The target is a MerR family transcriptional regulator from Aneurinibacillus aneurinilyticus. Its site centres on a helix bearing Arg23, Arg26, Tyr27, Gln30 and Ile31, flanked by Leu67 and Arg44.

Target: MHTYTAKQITDILQSEGQNINLRTVRYCTQIGILPPLELVGNKRVYTDHHLYYIRAVLTLAKTGESLASIQEKLQSLSLEAIKKISEQMPLYHSERVLENQTHKISED

Starting antibody Fv: VH: EVQLVESGGGLVQPGGSLRLSCAASGFSVRDYLIHWVRQSPGKGLEWVARIFNKIRKTRYADSVKGRFTISADTSKNTAYLQMNSLRAEDTAIYYCSRFITPKELALAYWGQGTLVTVSS VL: DIQMTQSPILLSASVGDRVTITCRASQDIDDQLAWYQQRTNGSPRLLIYSADNLASGVPSRFSGSRSGTDFTLTISSLQPEDIADYYCQQYENEPYTFGAGTKVEIK

Predicted starting complex, target first:
Amino acid sequence: MHTYTAKQITDILQSEGQNINLRTVRYCTQIGILPPLELVGNKRVYTDHHLYYIRAVLTLAKTGESLASIQEKLQSLSLEAIKKISEQMPLYHSERVLENQTHKISED
Amino acid sequence: EVQLVESGGGLVQPGGSLRLSCAASGFSVRDYLIHWVRQSPGKGLEWVARIFNKIRKTRYADSVKGRFTISADTSKNTAYLQMNSLRAEDTAIYYCSRFITPKELALAYWGQGTLVTVSS
Amino acid sequence: DIQMTQSPILLSASVGDRVTITCRASQDIDDQLAWYQQRTNGSPRLLIYSADNLASGVPSRFSGSRSGTDFTLTISSLQPEDIADYYCQQYENEPYTFGAGTKVEIK
């Protein structure tokens, strides 16, 4: 399980082609749509689980779902199900470029 | 114009309960995080709790977890802090507060505060 | 929890002086730091957010700066209405934490 700062999470998502900034990652944390941050020593950190949650939120948001509806879906899902939604994110982001990206990411 | 007005403070015995209200105007409490922050001579300013009512998510400081409950009623545009099992160290002025914008996460709007005194 | 160490505790200065208040975070908080002013019997008033952004309606004599985990609030020319307590606050990690405050008074 890797740990991340908010900036590192943002950099990962941007490198995957998401139109997201640090302010939005922090917003998602603060409103509580993500799990609580993990305490490592005296510092709160993001983990791979948080990355799965943020990807799932972004994927569901692109389908036009409201924040309340997204929360209801995430609340009812296992971590494995959330991970599967997160693996669909490149498909929604760039359907015309997906063929070149999916063979590298293996998320299809 | 954004305004927040706290009420419900008073004198209460240790172990007692009190419910604070934060009446909001100029925005919907559904759309913004509402925070409670308290101020005491011994501990200064201390974050207590916050709620995002749109998705019904709450968070609490460890010192109050299990004793305090934050909630909101969108129809009254009001947030609440239910304080149970009160202790002397909970004596403080309680403020509610809101961010500058939904995504600009510094606390810009503060009410006037309401005093809670926990004393035998 | 992230500790915010604020200094000085008390600052006495003359009208027109340049005054500086400092705040040190116990770990990296990026630029997620706010400065507040609180006058006697008043509520906290946001002065600076994101370390160096002036909040709406705040006089331009107030400014903020950052060097690593060290943060500074500067009043370029102290005015009588600036008599107040000043607090820093980090909002990078929960629980959000505040400095102990600096009382500014006129000599």

Numbering is sequential along each chain. Binder residues are marked heavy or light, and all others are the target's. Structures and binding changes alike are computed, not measured.

## Round 1

Problem: What does heavy F52M + heavy L105Y + light Y96D do?

Solution: Predicted binding is greatly reduced. The original side chains touch Ile31, Leu67, Arg26 and Gln30, but without a reliable new pose, no single edit can be blamed.

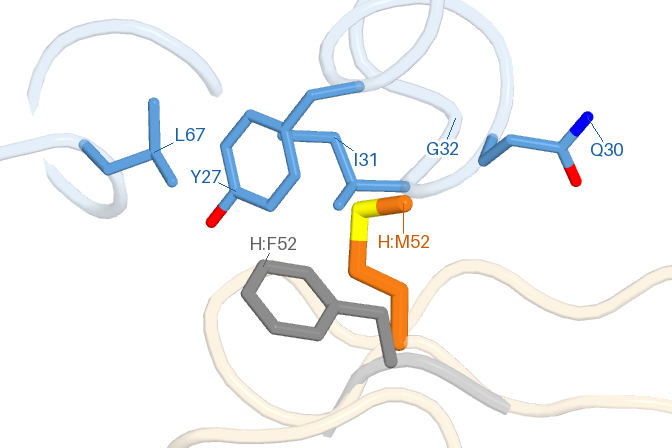
Heavy F52M overlaid on the earlier pose near Ile31 and Leu67, with the old side chain gray, the new orange and the target blue. Only one of the repeated predictions is pictured each time, with dashes for its possible hydrogen bonds; some don't hold up in repeat predictions, and the text doesn't count them.

## Round 2

Problem: How does heavy L33E + heavy F52L + heavy L105I fare?

Solution: Computed binding drops sharply, leaving no dependable pose. Heavy Leu33 and heavy Phe52 both cover Ile31, so adding charge and removing a ring may spoil a nonpolar contact.

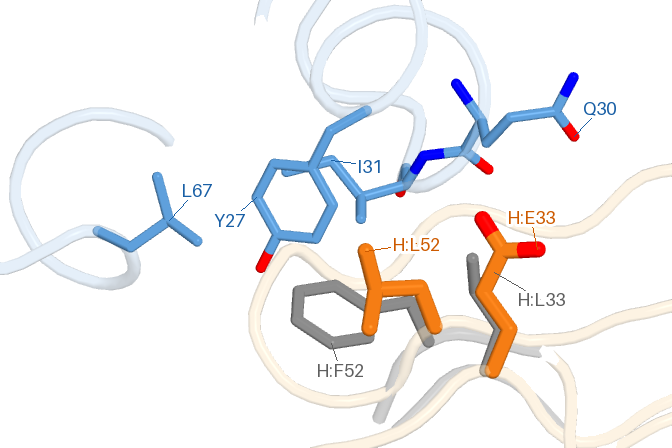
Heavy L33E and heavy F52L on the earlier pose, near Gln30 and Ile31.

## Round 3

Problem: What follows from heavy I55F + heavy R59N + heavy P102I?

Solution: Predicted affinity falls. Heavy Phe55 adds Ala68 to its neighbours and heavy Ile102 meets Tyr27 and Thr102, but heavy Lys57 leaves Gly32 and heavy Lys103 leaves Arg23. The added bulk may shift the loops.

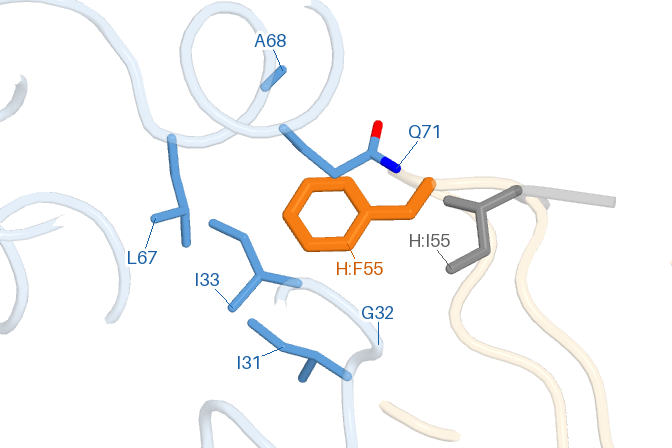
Heavy I55F beside Ile33, Leu67 and Ala68.

## Round 4

Problem: What about heavy R59G + heavy K103R + light D30V?

Solution: Predicted binding is essentially unchanged. Light Val30 gives up a salt bridge to Arg26, and heavy Arg103 only grazes the target. New Tyr27 packing by heavy Pro102 and heavy Leu105 may compensate.

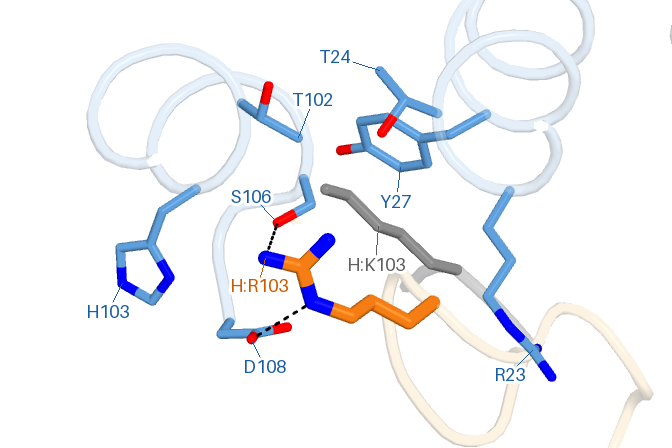
Heavy K103R near Arg23, Thr24 and Tyr27.

## Round 5

Problem: What does heavy L33H + heavy F52I + heavy K57T do?

Solution: The modelled interface deteriorates badly, and the pose is uncertain. The replaced residues cover Gln30 through Gly32 and Leu67, a surface that polar or beta-branched replacements may fit poorly.

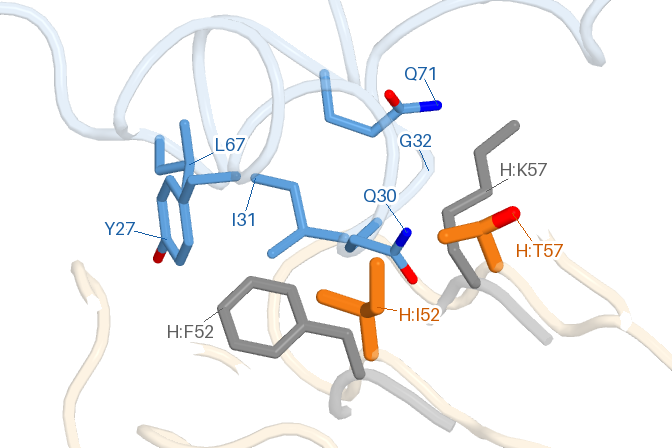
Heavy F52I and heavy K57T on the earlier pose, near Ile31 and Gly32.

## Round 6

Problem: How does heavy L33V fare?

Solution: Computed binding holds about level. The shorter valine keeps Ile31 but loses Gln30, suggesting that this Gln30 contact is dispensable. The starting sequence remains the working design.

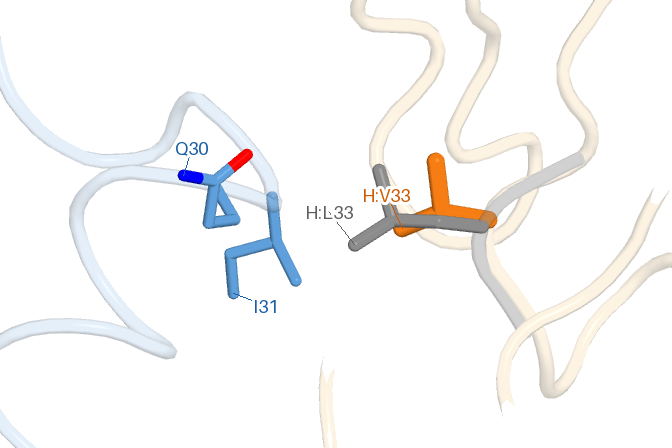
Heavy L33V beside Gln30 and Ile31.

## Round 7

Problem: What follows from heavy F52L + heavy I55Y + light E92N?

Solution: Predicted affinity falls steeply. No trustworthy pose emerges, but likely costs are disturbed packing around Ile31 and Leu67 and removal of a charge paired with Arg26.

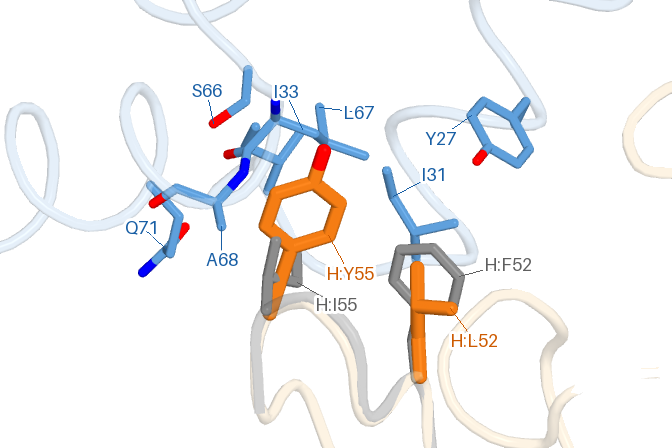
Heavy F52L and heavy I55Y on the earlier pose, near Ile31 and Leu67.

## Round 8

Problem: What about heavy D31E + heavy Y32F + light E94Q?

Solution: Predicted binding is improved, and all three edits enter the working design. Light Glu94 only brushes Gln30, whereas glutamine, which can both donate and accept hydrogen bonds, bonds to it and packs against it. Neither heavy position makes steady contact, so light Gln94 is a plausible but unproven cause.

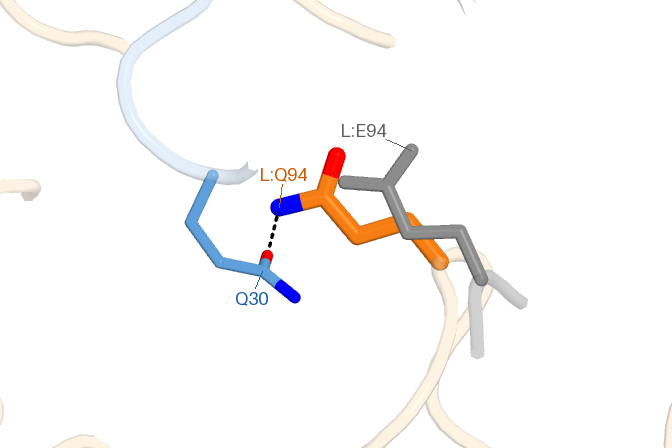
Light E94Q beside Gln30.

## Round 9

Problem: What does heavy K103E do?

Solution: Computed binding goes up, and the edit is kept. Lysine touches Arg23 and Tyr27 and hydrogen-bonds to Thr24. Glutamate rests against Arg23 and bonds to it through its own backbone, probably also easing repulsion between positive charges. Heavy Pro102 and heavy Leu105 now meet Tyr27, and the backbone of light Tyr91 bonds to Gln30.

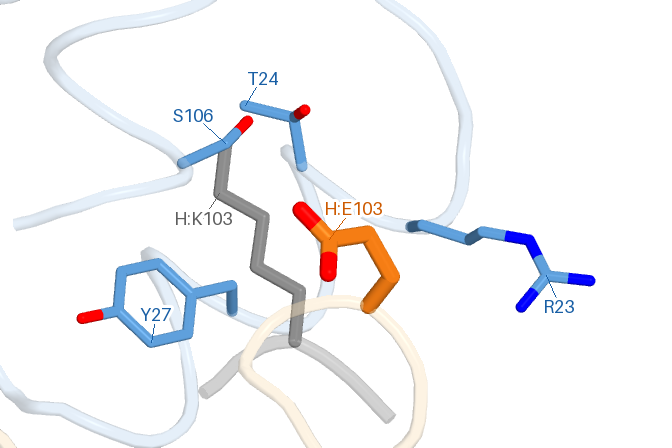
Heavy K103E near Arg23, Thr24 and Tyr27.

## Round 10

Problem: How does heavy L105P fare?

Solution: It is expected to reduce affinity. Leucine lies against Tyr27 and Gln30, while proline scarcely reaches Gln30, and heavy Pro102 loses Tyr27 too. The short, rigid ring seems unable to fill this space.

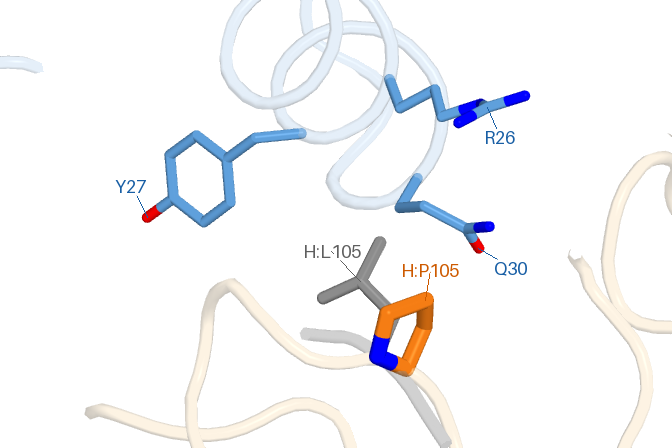
Heavy L105P beside Tyr27 and Gln30.

## Round 11

Problem: What follows from heavy R59E + light D30H?

Solution: Predicted binding is greatly reduced, with no reliable pose. The edits remove a like charge near Arg44 and a salt bridge to Arg26. Round 4 tolerates losing that bridge, so the contacts leave this drop unexplained.

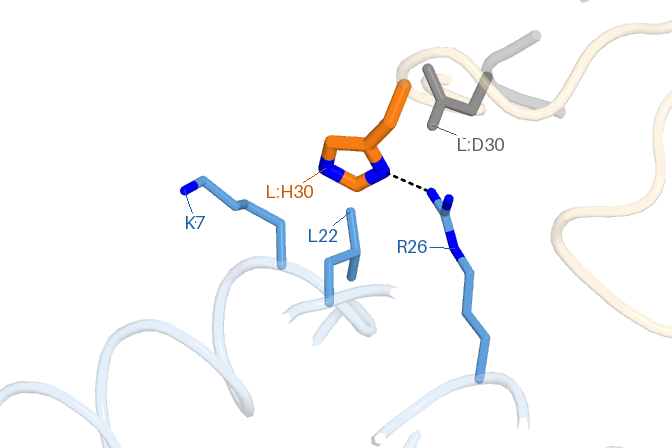
Light D30H near Leu22 and Arg26.

## Round 12

Problem: What about heavy E31D + light N93Q?

Solution: Predicted affinity rises, and both edits carry forward. Light Asn93 leans on Arg44, while the longer glutamine reaches Leu37 and hydrogen-bonds to the Arg44 backbone. That reach may explain the gain, since the restored heavy Asp31 has no steady contact, though neither edit is tested alone. Light Gln27 loses its packing against Lys43.

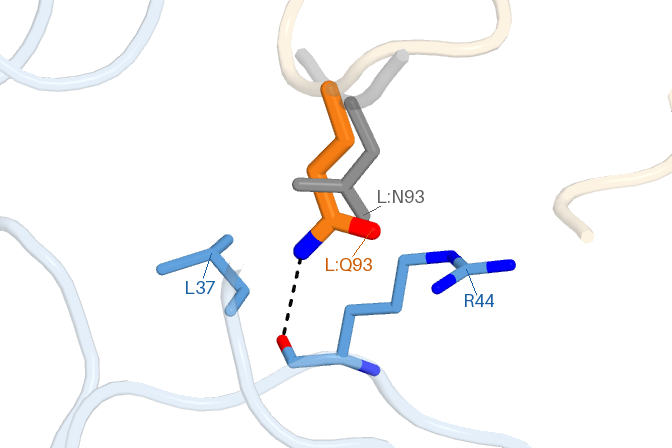
Light N93Q beside Leu37 and Arg44.

## Round 13

Problem: What does heavy L33H + heavy R59Y do?

Solution: Computed binding plunges, and the pose is unresolved. Histidine may suit Ile31 less well than leucine does, or tyrosine may fit poorly near Arg44 despite removing a like charge.

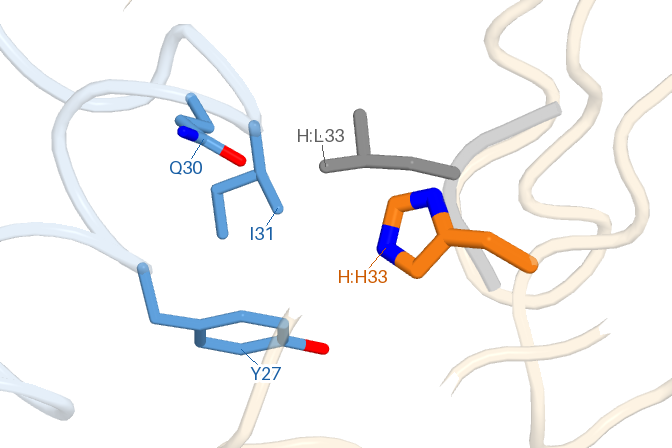
Heavy L33H beside Gln30 and Ile31.

## Round 14

Problem: How does heavy L105M + light Q27S fare?

Solution: The modelled interface deteriorates severely. Methionine retains Tyr27 and Gln30, and serine still grazes Lys43. The damage appears indirect: heavy Phe99 and heavy Pro102 lose Tyr27, and light Gln94 loses its bond to the Gln30 backbone.

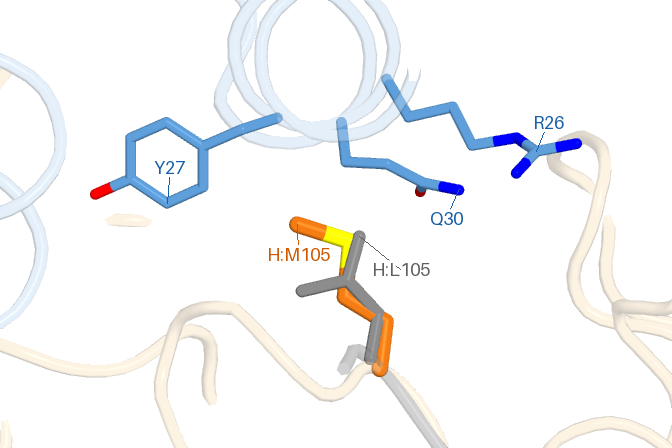
Heavy L105M beside Tyr27 and Gln30.

## Round 15

Problem: What follows from light Y96R?

Solution: Predicted affinity stays about the same, so the edit is not kept. Arginine preserves tyrosine's hydrogen bond to Gln30 but not its packing, and light Gln94 loses its bond to the Gln30 backbone. New contacts elsewhere with Arg26, Asn42 and Arg44 may offset this.

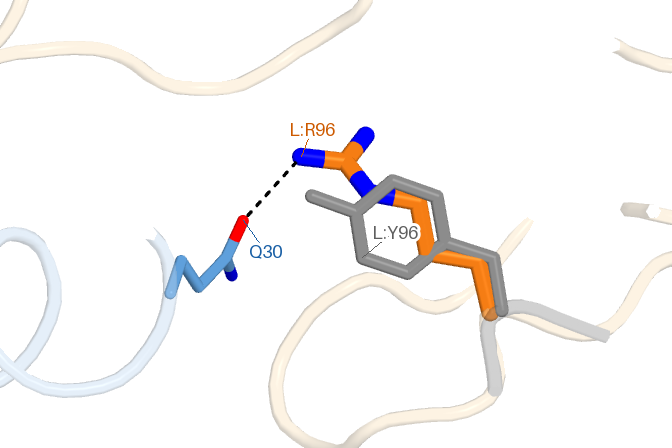
Light Y96R beside Gln30.

## Round 16

Problem: What about light Q27H + light Y96H?

Solution: Predicted binding is roughly unchanged, and the working design stands. Light His27 settles against Asn42 and Lys43, bonding to the Asn42 backbone. Light His96 keeps the Gln30 hydrogen bond without the packing, so gain and loss may cancel.

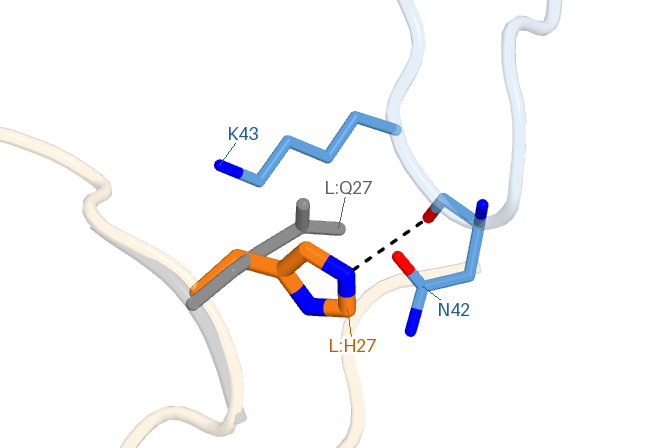
Light Q27H beside Asn42 and Lys43.

## Round 17

Problem: What does heavy D31S + heavy L33I + heavy L105R do?

Solution: Computed binding goes far down, with no credible pose. One possible cause is heavy Arg105, which replaces a nonpolar partner of Tyr27 with a positive charge near Arg26.

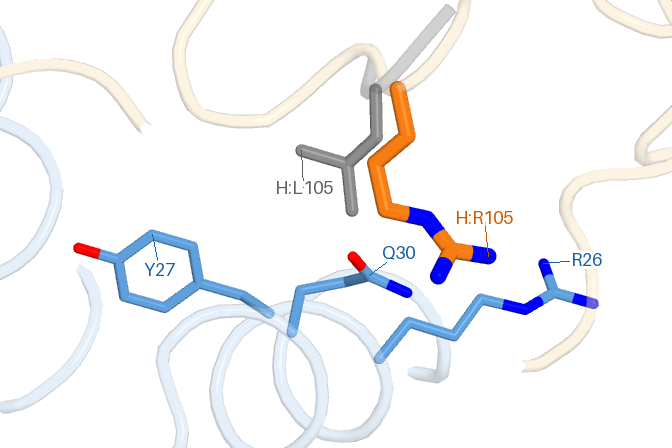
Heavy L105R near Arg26 and Tyr27.

## Round 18

Problem: How does heavy R50Y + heavy I55V + heavy F99P fare?

Solution: It is expected to reduce affinity greatly. The pose is uncertain, but the edits respectively threaten a bond to the Gln30 backbone, packing around Ile33 and Leu67, and aromatic contact with Tyr27.

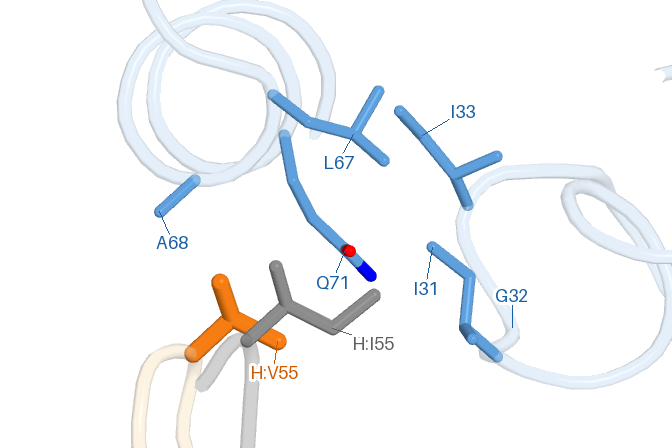
Heavy I55V near Ile31, Ile33 and Leu67.

## What the target wants

The best design comes from round 12 and differs from the start by heavy Y32F + heavy K103E + light N93Q + light E94Q. Its predicted binding is greatly improved, and its interface is modelled with confidence.

Final design: VH: EVQLVESGGGLVQPGGSLRLSCAASGFSVRDFLIHWVRQSPGKGLEWVARIFNKIRKTRYADSVKGRFTISADTSKNTAYLQMNSLRAEDTAIYYCSRFITPEELALAYWGQGTLVTVSS VL: DIQMTQSPILLSASVGDRVTITCRASQDIDDQLAWYQQRTNGSPRLLIYSADNLASGVPSRFSGSRSGTDFTLTISSLQPEDIADYYCQQYEQQPYTFGAGTKVEIK

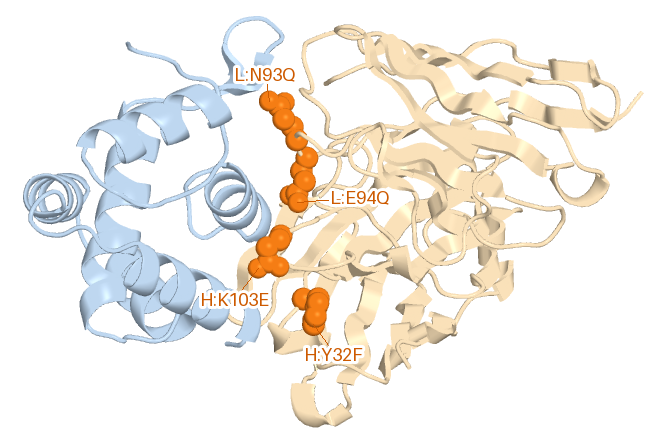
The final complex, with the target pale blue, the binder pale orange and changed side chains as orange spheres.

The predictions favor nonpolar cover for the Ile31 and Leu67 patch from heavy Phe52, heavy Ile55 and leucine or valine at heavy 33, and for Tyr27 from heavy Phe99, heavy Pro102 and heavy Leu105. Around Gln30 they favor hydrogen bonds from heavy Arg50, light Gln94 and light 96, where tyrosine, histidine or arginine serves. Light Gln93 supplies the reach to Leu37 and the Arg44 backbone.

Acidic residues suit the helix's arginines: light Asp30 and light Glu92 pair with Arg26, and glutamate is preferred to lysine at heavy 103. The predictions argue against proline at heavy 105. Every combination replacing heavy Leu105 or heavy Phe52, or making heavy 33 polar, also fares badly, although those edits are not isolated.